Acyl-CoA thioesterases cleave the thioester bond that joins a fatty acyl chain to coenzyme A, and the target here is a bacterial member of that family, shown as a sequence that may be only one domain of it. The chemical problem lies in its surface. The site is built mostly from strands, and it mixes greasy side chains with charged ones at close quarters, so that a binder must bury the first without stranding the second. The binder is a 63-residue minibinder that meets the site with two helices.

Target sequence: MNENTQFEYEVLIREFHLDSFGHVNNAAYVQLYEEARWDFITKNGFGLDYVQKHQIGPVILDLQVRFKRELKNRETIKILSRTLEIVSPKIMVLEQSMIKADGKVASEATFTVGFFDMKERKLISANEDWLKACGVKLK

Starting binder sequence: GSSSAEENAEARASVEAILAHKRRKYRRVKANAGRYSPREFRYLEDYFEMAIRLLEDLLEELQ

Co-folded model of the target and the binder:
Amino acid sequence: MNENTQFEYEVLIREFHLDSFGHVNNAAYVQLYEEARWDFITKNGFGLDYVQKHQIGPVILDLQVRFKRELKNRETIKILSRTLEIVSPKIMVLEQSMIKADGKVASEATFTVGFFDMKERKLISANEDWLKACGVKLK
Amino acid sequence: GSSSAEENAEARASVEAILAHKRRKYRRVKANAGRYSPREFRYLEDYFEMAIRLLEDLLEELQ
């Protein structure tokens, strides 16, 4: 059983998310997932100010996104986020999904997240602040 | 969670799978270079090369 915290982020689909056919474009999915991640890490003390001050923070090394159901203009959805796996001290996998108002899943994604030193430009071991911000439970 | 040989081997296997996936995506991006402006393609190259290098460095560390 995964005991890591599941975060929820509510977002309204807006006109600027849409392509010329009125559908949410693929880039918007990735942007919305990122918005959800920054929401919970910021609320948990690991916001942009922290990253800029300490010159350390997350980097997305890989991602997979599945598009299951359409998202419509002006639809409100929930984005769920939870750490799925700690691969090593330097890399984790975050699982995210988009849930429609009727409870159906519109999208599922995984993000491979490394912890990065901006000055040395290398992966470093995640500190406690990052793990807590991500809702990771100690074993 | 100590850094045992078994834990490193499991982490190494996971990183190898991620790296393989990332390399496949990079090959597809290069094969479809014409779908991007020169500026977009340069950004993608820089990103993929950085991500792959970081994964390769981690893989070496897990030896």

On the target, Leu61, Phe116, Ile91 and Leu123 offered hydrophobic surface, Asp62 and Glu85 negative charge, and Lys90, Arg121 and Lys122 positive charge. In the starting model, the binder's first helix placed Ile18 against target Thr112, and His21, Lys22 and Lys25 around target Asp62. Its second helix laid Ala51, Leu54, Leu55 and Leu58 over the greasy patch, with Tyr47 at one side and Glu61 paired with target Lys90. Nothing here was tested at the bench: the structures are computed, and every gain or loss in binding is a model's prediction. Each trial below was judged against the working design, meaning the best binder found up to that point.

The first trial took two neighbors on the binder's second helix, p.Leu54Tyr + p.Leu55Phe. Leu54 had packed against target Leu61, Phe116, Lys122 and Leu123, and Leu55 against target Leu61. Introducing the pair into the binder greatly decreased its predicted affinity for the target, and the working design stayed as it was. The model could not place the new side chains with confidence, so their contacts cannot be read. The larger aromatic rings may simply have fitted poorly where two leucines had sat.

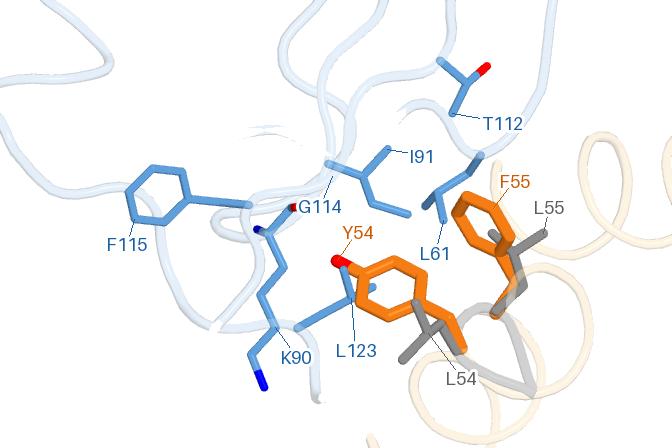
Binder edits p.Leu54Tyr + p.Leu55Phe laid onto the earlier pose, with the old side chains gray, the new ones orange and target residues including Leu61, Ile91 and Leu123 blue. Here and below, any dashes link polar atoms that lie close in one sampled model; the discussion ignores those that don't recur across predictions.

The second trial was p.Lys22Tyr + p.Met50Gln. Binder Lys22 had formed a salt bridge with target Asp62 and a hydrogen bond to the backbone of target Leu61; binder Met50 had made only slight contact with target Val59 and Arg121. Predicted effect on the binder's hold on the target: much looser. The edits were dropped. Again the model offered no reliable placement for either residue. Tyrosine carries no positive charge to offer Asp62, which may account for part of the loss.

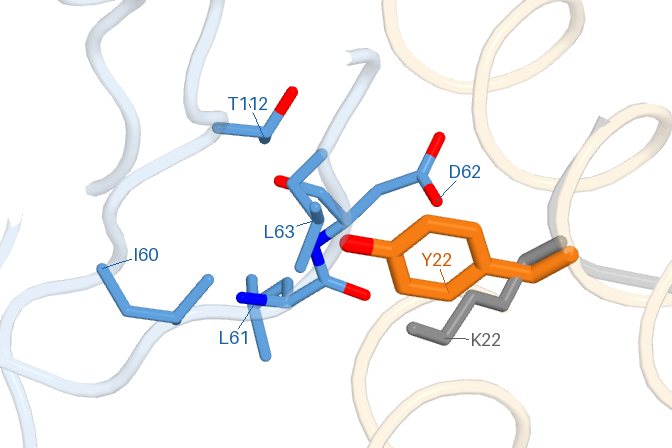
Binder edit p.Lys22Tyr laid onto the earlier pose, beside target Leu61, Asp62 and Leu63.

The third trial returned to the same helix with p.His21Arg + p.Lys22Gln. Binder His21 had hydrogen bonded to target Asp62 and Gln64, while Lys22 held its salt bridge to Asp62 and its hydrogen bond to the Leu61 backbone. With both edits installed, the binder was predicted to prove superior, and it became the working design. Arg21 now formed a salt bridge with target Asp62 and kept the hydrogen bond to Gln64; Gln22 kept the bond to the Leu61 backbone. The positive charge had in effect moved from position 22 to position 21, an exchange that probably cost little, since glutamine's polar side chain could still serve the backbone.

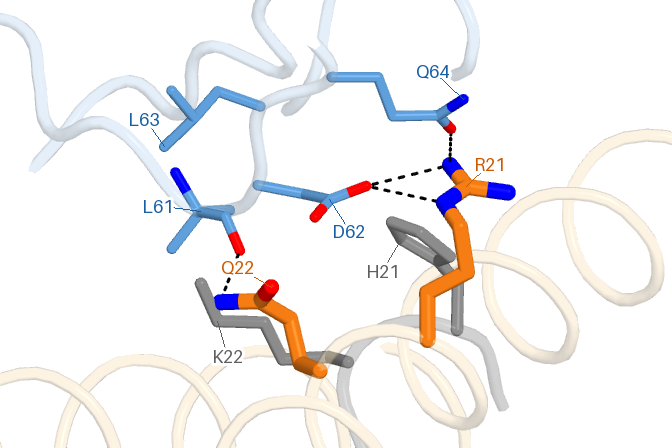
Binder edits p.His21Arg + p.Lys22Gln beside target Leu61, Asp62 and Gln64.

The fourth trial was p.Ile18Gln + p.Ala51Phe, one edit on each helix. Binder Ile18 had packed against target Asp62 and Thr112, and the small Ala51 against target Leu61. Introducing these edits strongly decreased the binder's predicted affinity for the target, and neither was kept. The model gave no dependable position for Gln18 or Phe51. Phenylalanine is far bulkier than alanine, and crowding against Leu61 is a reasonable suspicion.

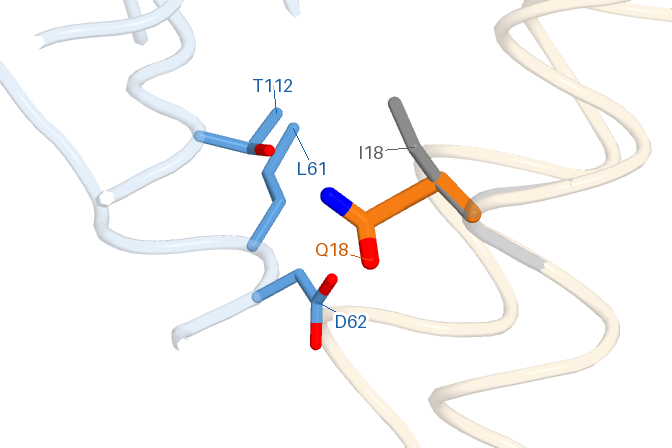
Binder edit p.Ile18Gln laid onto the earlier pose, beside target Leu61, Asp62 and Thr112.

In the fifth trial the edits were p.Glu10His + p.Lys25Arg. Binder Glu10 had no steady contact with the target; Lys25 formed a salt bridge with target Asp62 and a hydrogen bond to the Leu63 backbone. Predicted effect on the binder's hold on the target: tighter. Both edits were carried forward. His10 gained a hydrogen bond to target Glu85, and Arg25 repeated both of its predecessor's interactions. Nearby, binder Ala11 came to pack on target Val87, while Gln22 lost its packing on Leu61. Replacing an acid with histidine near Glu85 likely removed a repulsion and added a polar partner.

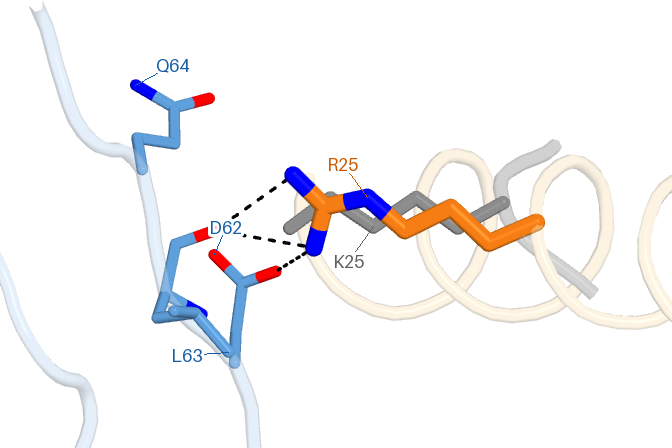
Binder edit p.Lys25Arg beside target Asp62, Leu63 and Gln64.

The sixth trial was p.Ile18Leu + p.Tyr47Asp. Binder Ile18 packed against target Asp62 and Thr112; Tyr47, on the second helix, packed on target Ile60 and hydrogen bonded to its backbone. With these edits installed, the binder was predicted to prove inferior, and the working design stood. Leu18 touched the same two target residues as before, whereas Asp47 held no steady contact at all. The shorter, charged aspartate probably could not replace tyrosine's combined packing and hydrogen bond, though the pairing leaves Leu18's share open.

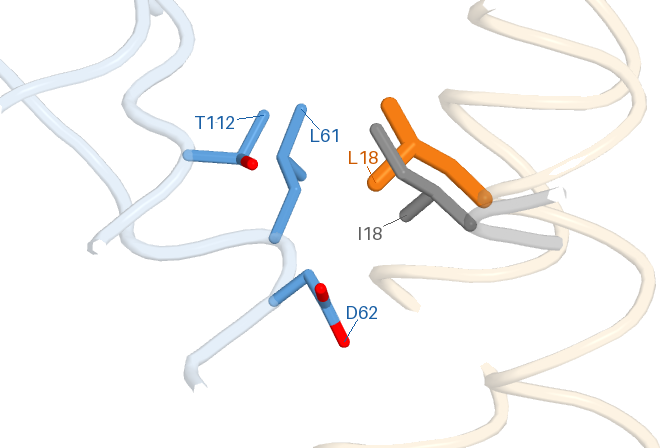
Binder edit p.Ile18Leu beside target Leu61, Asp62 and Thr112.

The seventh trial, p.Leu54Glu + p.Glu61Met, put a charge where there had been grease and grease where there had been a charge. Binder Leu54 packed on target Leu61, Phe116, Lys122 and Leu123; binder Glu61 formed a salt bridge with target Lys90. Introducing the two edits sharply decreased the binder's predicted affinity for the target, and they were set aside. Neither new side chain could be placed with confidence. A charged glutamate would be expected to sit badly among Leu61, Phe116 and Leu123.

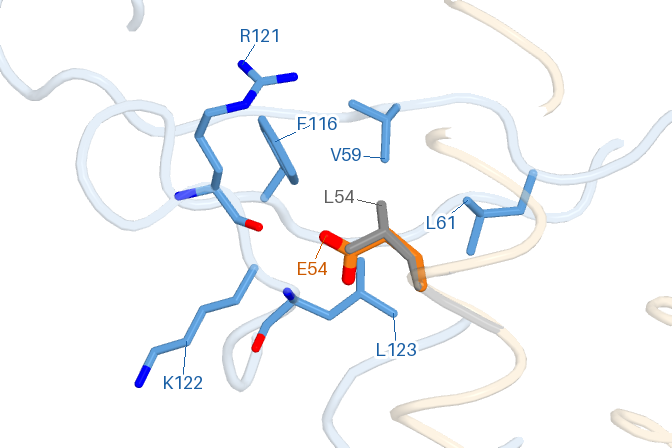
Binder edit p.Leu54Glu laid onto the earlier pose, beside target Leu61, Phe116, Lys122 and Leu123.

The eighth trial was p.Ser14Asp + p.Met50Ile. Binder Ser14 made only a glancing contact with target Val87, and Met50 an equally light one with Phe116 and Arg121. Predicted effect on the binder's hold on the target: looser. The working design was retained. Asp14 lay near target Glu85, Ile50 only grazed Arg121, and binder Arg21 lost its hydrogen bond to Gln64. Two negative charges close together at Asp14 and Glu85 probably repelled each other.

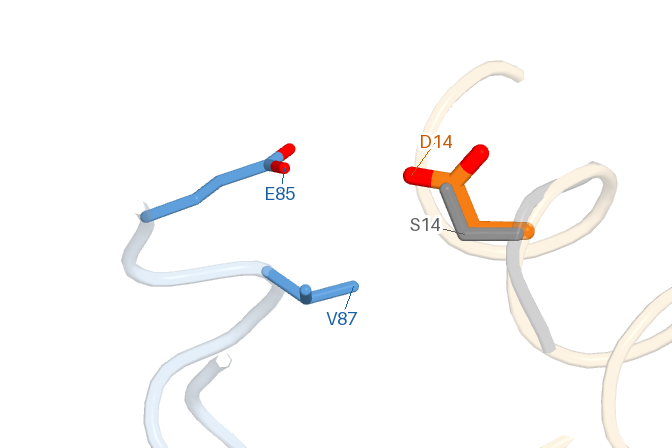
Binder edit p.Ser14Asp beside target Glu85 and Val87.

The ninth trial was p.Ser14Glu + p.Glu61Lys. Binder Ser14 lightly touched target Val87, and Glu61 formed the salt bridge with target Lys90. With these edits installed, the binder was predicted to prove far inferior, and it was not adopted. The whole binder shifted. Glu14 packed on target Val87 and Ile91, and Lys61 found the backbone of Glu120 and the side chain of Lys122, but the contacts of binder His10 with Glu85, Ala11 with Val87 and Arg21 with Gln64 were lost. Reversing the charge opposite Lys90 would be expected to turn attraction into repulsion.

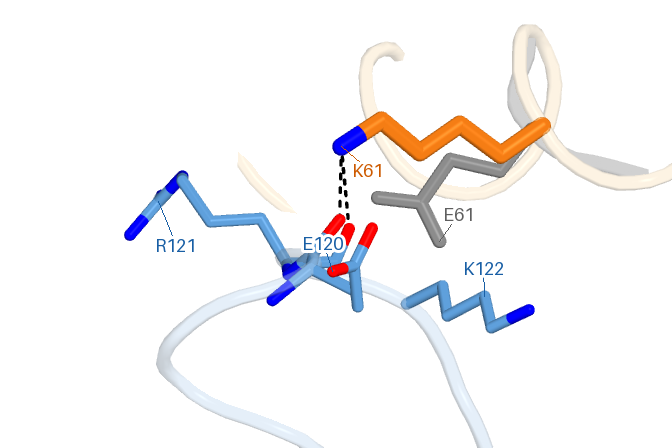
Binder edit p.Glu61Lys beside target Glu120, Arg121 and Lys122, with the old binder laid onto the new pose.

The tenth trial was p.Ser3Leu + p.Ile18Val. Binder Ser3, in the loop before the first helix, had no steady contact; Ile18 packed on target Asp62 and Thr112. Introducing the pair increased the binder's predicted affinity for the target, and this became the working design. Leu3 brushed target Ser88 and Pro89, Val18 kept both of its predecessor's contacts, and binder His10 now packed on Glu85 as well. These small changes do not fully explain the gain, nor do they show which edit supplied it.

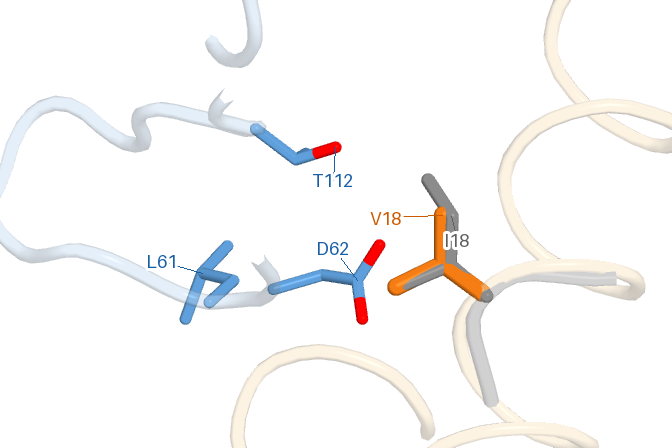
Binder edit p.Ile18Val beside target Leu61, Asp62 and Thr112.

The eleventh trial was p.Gly1Asn + p.Leu58Glu. Binder Gly1 lightly touched target Pro89; Leu58 packed on target Lys90, Ile91 and Leu123. Predicted effect on the binder's hold on the target: neither tighter nor looser, to any clear degree. The working design was left as it was. Asn1 kept its light touch, while Glu58 lost Leu123 but hydrogen bonded to Ser88 and stayed against Lys90 and Ile91. Attraction between glutamate and the positive Lys90 may have offset the lost greasy contact.

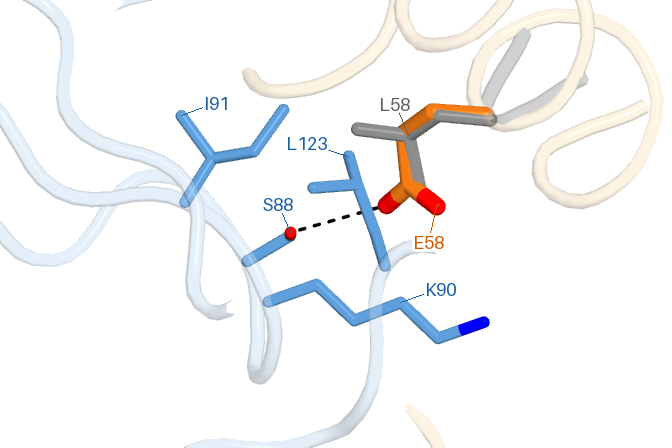
Binder edit p.Leu58Glu beside target Ser88, Lys90, Ile91 and Leu123.

The twelfth trial was p.Gly1Asn + p.Asp57Glu. Binder Gly1 had its slight contact with target Pro89, and Asp57 had none that lasted. With these edits installed, the binder was predicted to prove roughly equivalent, and the working design did not change. Asn1 lost its steady contact and Glu57 just reached Lys122. Both positions lie at the margin of the interface, which probably explains the small effect.

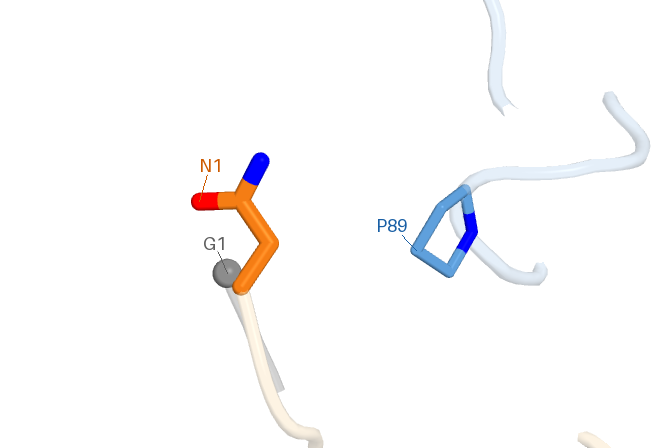
Binder edit p.Gly1Asn beside target Pro89.

The thirteenth trial was p.Leu3Ile + p.Ala51Leu. Binder Leu3 brushed target Ser88 and Pro89, and Ala51 lightly touched target Leu61. Introducing these edits greatly decreased the binder's predicted affinity for the target, and they were not kept. Ile3 had no steady contact. Leu51 packed more fully on Leu61, yet binder Tyr47 lost its hydrogen bond to the Ile60 backbone and Leu54 its packing on Leu61. The added bulk at position 51 may have disturbed these neighbors.

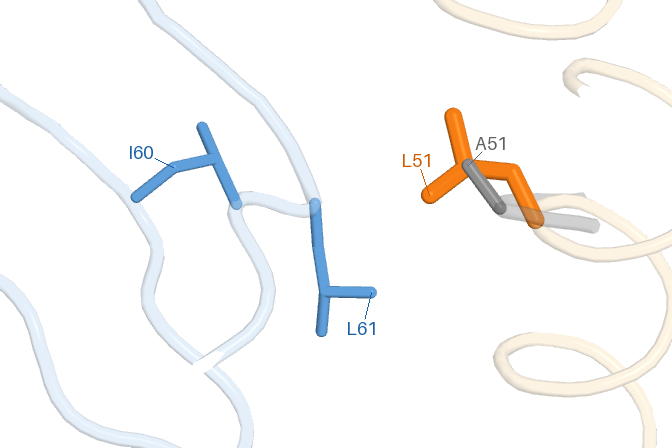
Binder edit p.Ala51Leu beside target Ile60 and Leu61.

The fourteenth trial was p.Leu3Gln + p.Arg21Glu. Binder Leu3 had its light contacts with target Ser88 and Pro89; Arg21 held a salt bridge to target Asp62 and a hydrogen bond to Gln64. Predicted effect on the binder's hold on the target: looser. Neither edit was adopted. Gln3 had no steady contact, and Glu21 only skimmed Asp62. A negative side chain facing a negative residue is the likeliest source of trouble.

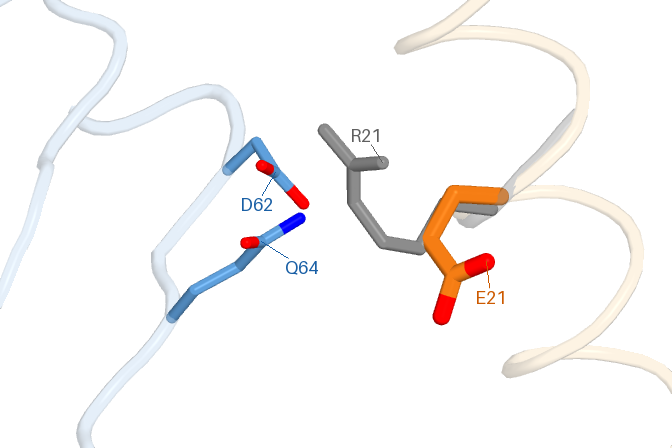
Binder edit p.Arg21Glu beside target Asp62 and Gln64.

The fifteenth trial was p.Arg25His + p.Glu61Ile. Binder Arg25 formed a salt bridge with target Asp62 and a hydrogen bond to the Leu63 backbone; Glu61 formed its salt bridge with target Lys90. With both edits installed, the binder was predicted to prove far inferior, and the working design stood. The model could not settle either new residue. Isoleucine has no charge with which to answer Lys90, so at least that salt bridge was probably lost.

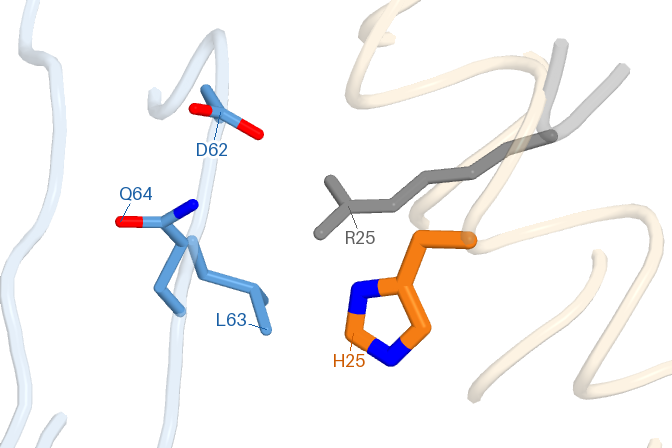
Binder edit p.Arg25His beside target Asp62, Leu63 and Gln64.

The sixteenth trial was p.Leu55Phe + p.Leu58Val. Binder Leu55 packed on target Leu61, and Leu58 on target Lys90, Ile91 and Leu123. Introducing the pair severely decreased the binder's predicted affinity for the target, and it was rejected. Phe55 reached Leu61, Ile91 and Thr112, more than leucine had, while Val58 lost Leu123 and binder Leu54 lost Leu61. The larger ring may have crowded its surroundings, but the contacts do not settle the matter.

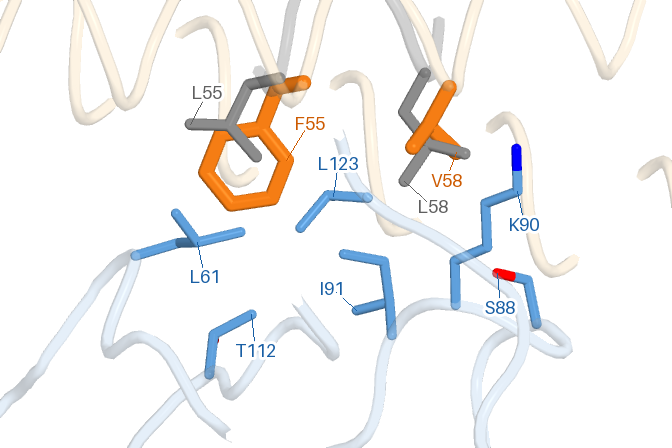
Binder edits p.Leu55Phe + p.Leu58Val beside target Leu61, Lys90, Ile91, Thr112 and Leu123.

The seventeenth trial was p.Arg21Glu + p.Gln22Ser. Binder Arg21 held target Asp62 and Gln64, and Gln22 packed on Asp62 and hydrogen bonded to the Leu61 backbone. Predicted effect on the binder's hold on the target: much looser. The working design remained. Glu21 and Ser22 each kept only faint contacts, although binder Tyr47 gained a hydrogen bond to the Leu61 backbone. Serine is probably too short to do glutamine's work, and Glu21 again set like charges together.

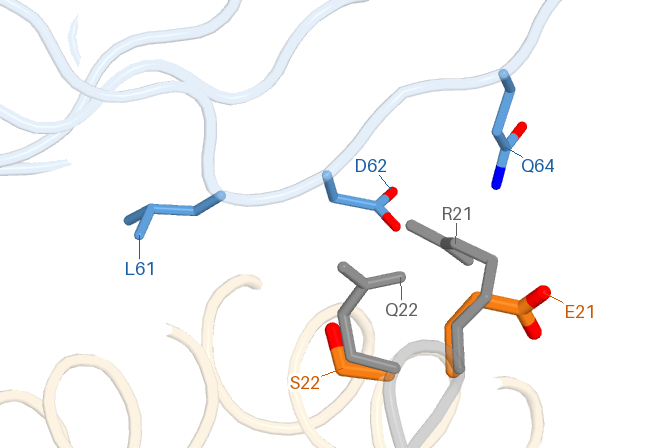
Binder edits p.Arg21Glu + p.Gln22Ser beside target Leu61, Asp62 and Gln64.

The eighteenth trial was p.Arg53Tyr + p.Leu54Ile. Binder Arg53 hydrogen bonded to the backbone of target Arg121, though the two like charges lay close; Leu54 packed on target Leu61, Phe116, Lys122 and Leu123. With these edits installed, the binder was predicted to prove far inferior, and both were discarded. Tyr53 had no steady contact, Ile54 lost Lys122, and binder Leu58 lost Lys90. The missing hydrogen bond from position 53 is one plausible cause.

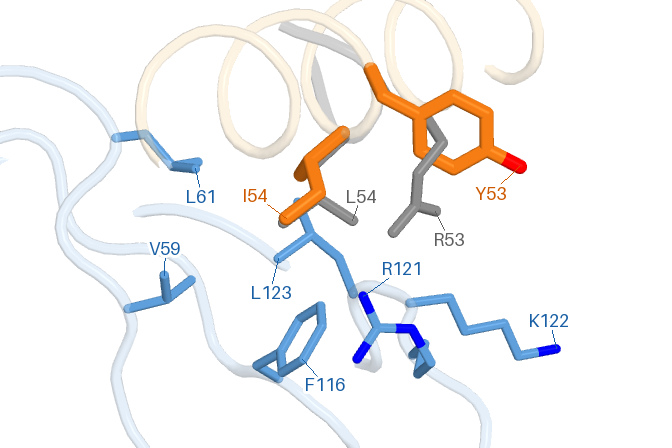
Binder edits p.Arg53Tyr + p.Leu54Ile beside target Leu61, Phe116, Arg121, Lys122 and Leu123.

The nineteenth trial was p.Ala11Ile + p.Arg21Glu. Binder Ala11 packed on target Val87, and Arg21 held target Asp62 and Gln64. Introducing these edits markedly decreased the binder's predicted affinity for the target, and the working design was unchanged. Ile11 packed on Val87 and also Ser88, but Glu21 barely met Asp62 and Gln64, and binder His10 lost its contacts with Glu85. Repulsion between Glu21 and Asp62 probably contributed; the larger residue at position 11 cannot be judged separately.

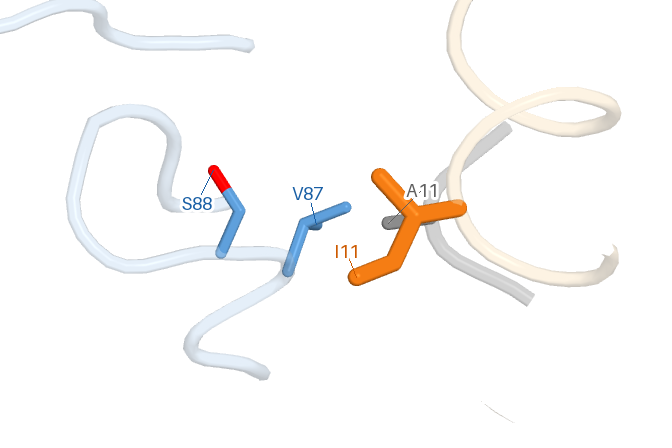
Binder edit p.Ala11Ile beside target Val87 and Ser88.

The best design overall was therefore the one that emerged from the tenth trial. It differed from the start by p.Ser3Leu, p.Glu10His, p.Ile18Val, p.His21Arg, p.Lys22Gln and p.Lys25Arg, and was predicted to bind far better than the starting binder.

Final binder sequence: GSLSAEENAHARASVEAVLARQRRRYRRVKANAGRYSPREFRYLEDYFEMAIRLLEDLLEELQ

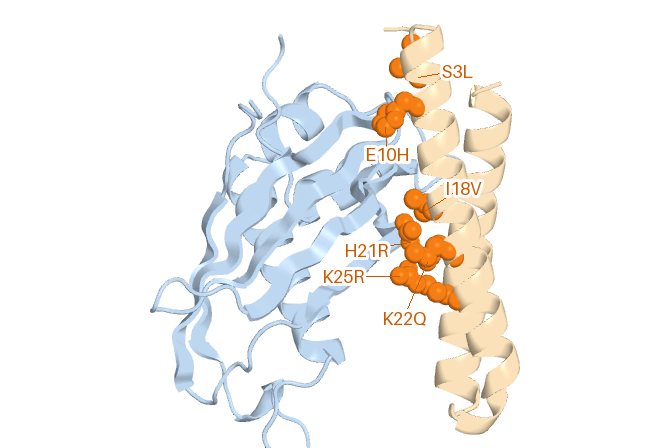
The whole final complex, with the target pale blue, the binder pale orange and the side chains that differ from the start shown as orange spheres.

What the predictions favor is a binder that answers each part of this surface in kind. Around target Asp62, they favor arginine at binder positions 21 and 25, with glutamine at 22 reaching the Leu61 backbone; glutamate at 21 accompanied a loss each time it appeared. Near target Glu85, they favor histidine at position 10 and caution against acids at 14. Opposite target Lys90, they favor keeping glutamate at 61, since methionine, lysine and isoleucine all came with large losses.

Over the greasy patch, they favor leucine at 54 and 55 and a small alanine at 51, where both larger residues fared badly. Position 58 seems more tolerant, as glutamate was roughly neutral there beside an edit at the margin. Valine at 18, tyrosine at 47 and arginine at 53 also belong to the favored set, while position 1 appears to matter little. Because every trial joined two edits, these are lessons about likely contributors, not isolated effects. The things to avoid are like charges set face to face, charge buried in the hydrophobic patch, and extra bulk where the helix already sits close; more contact at one residue did not reliably mean a better predicted binder.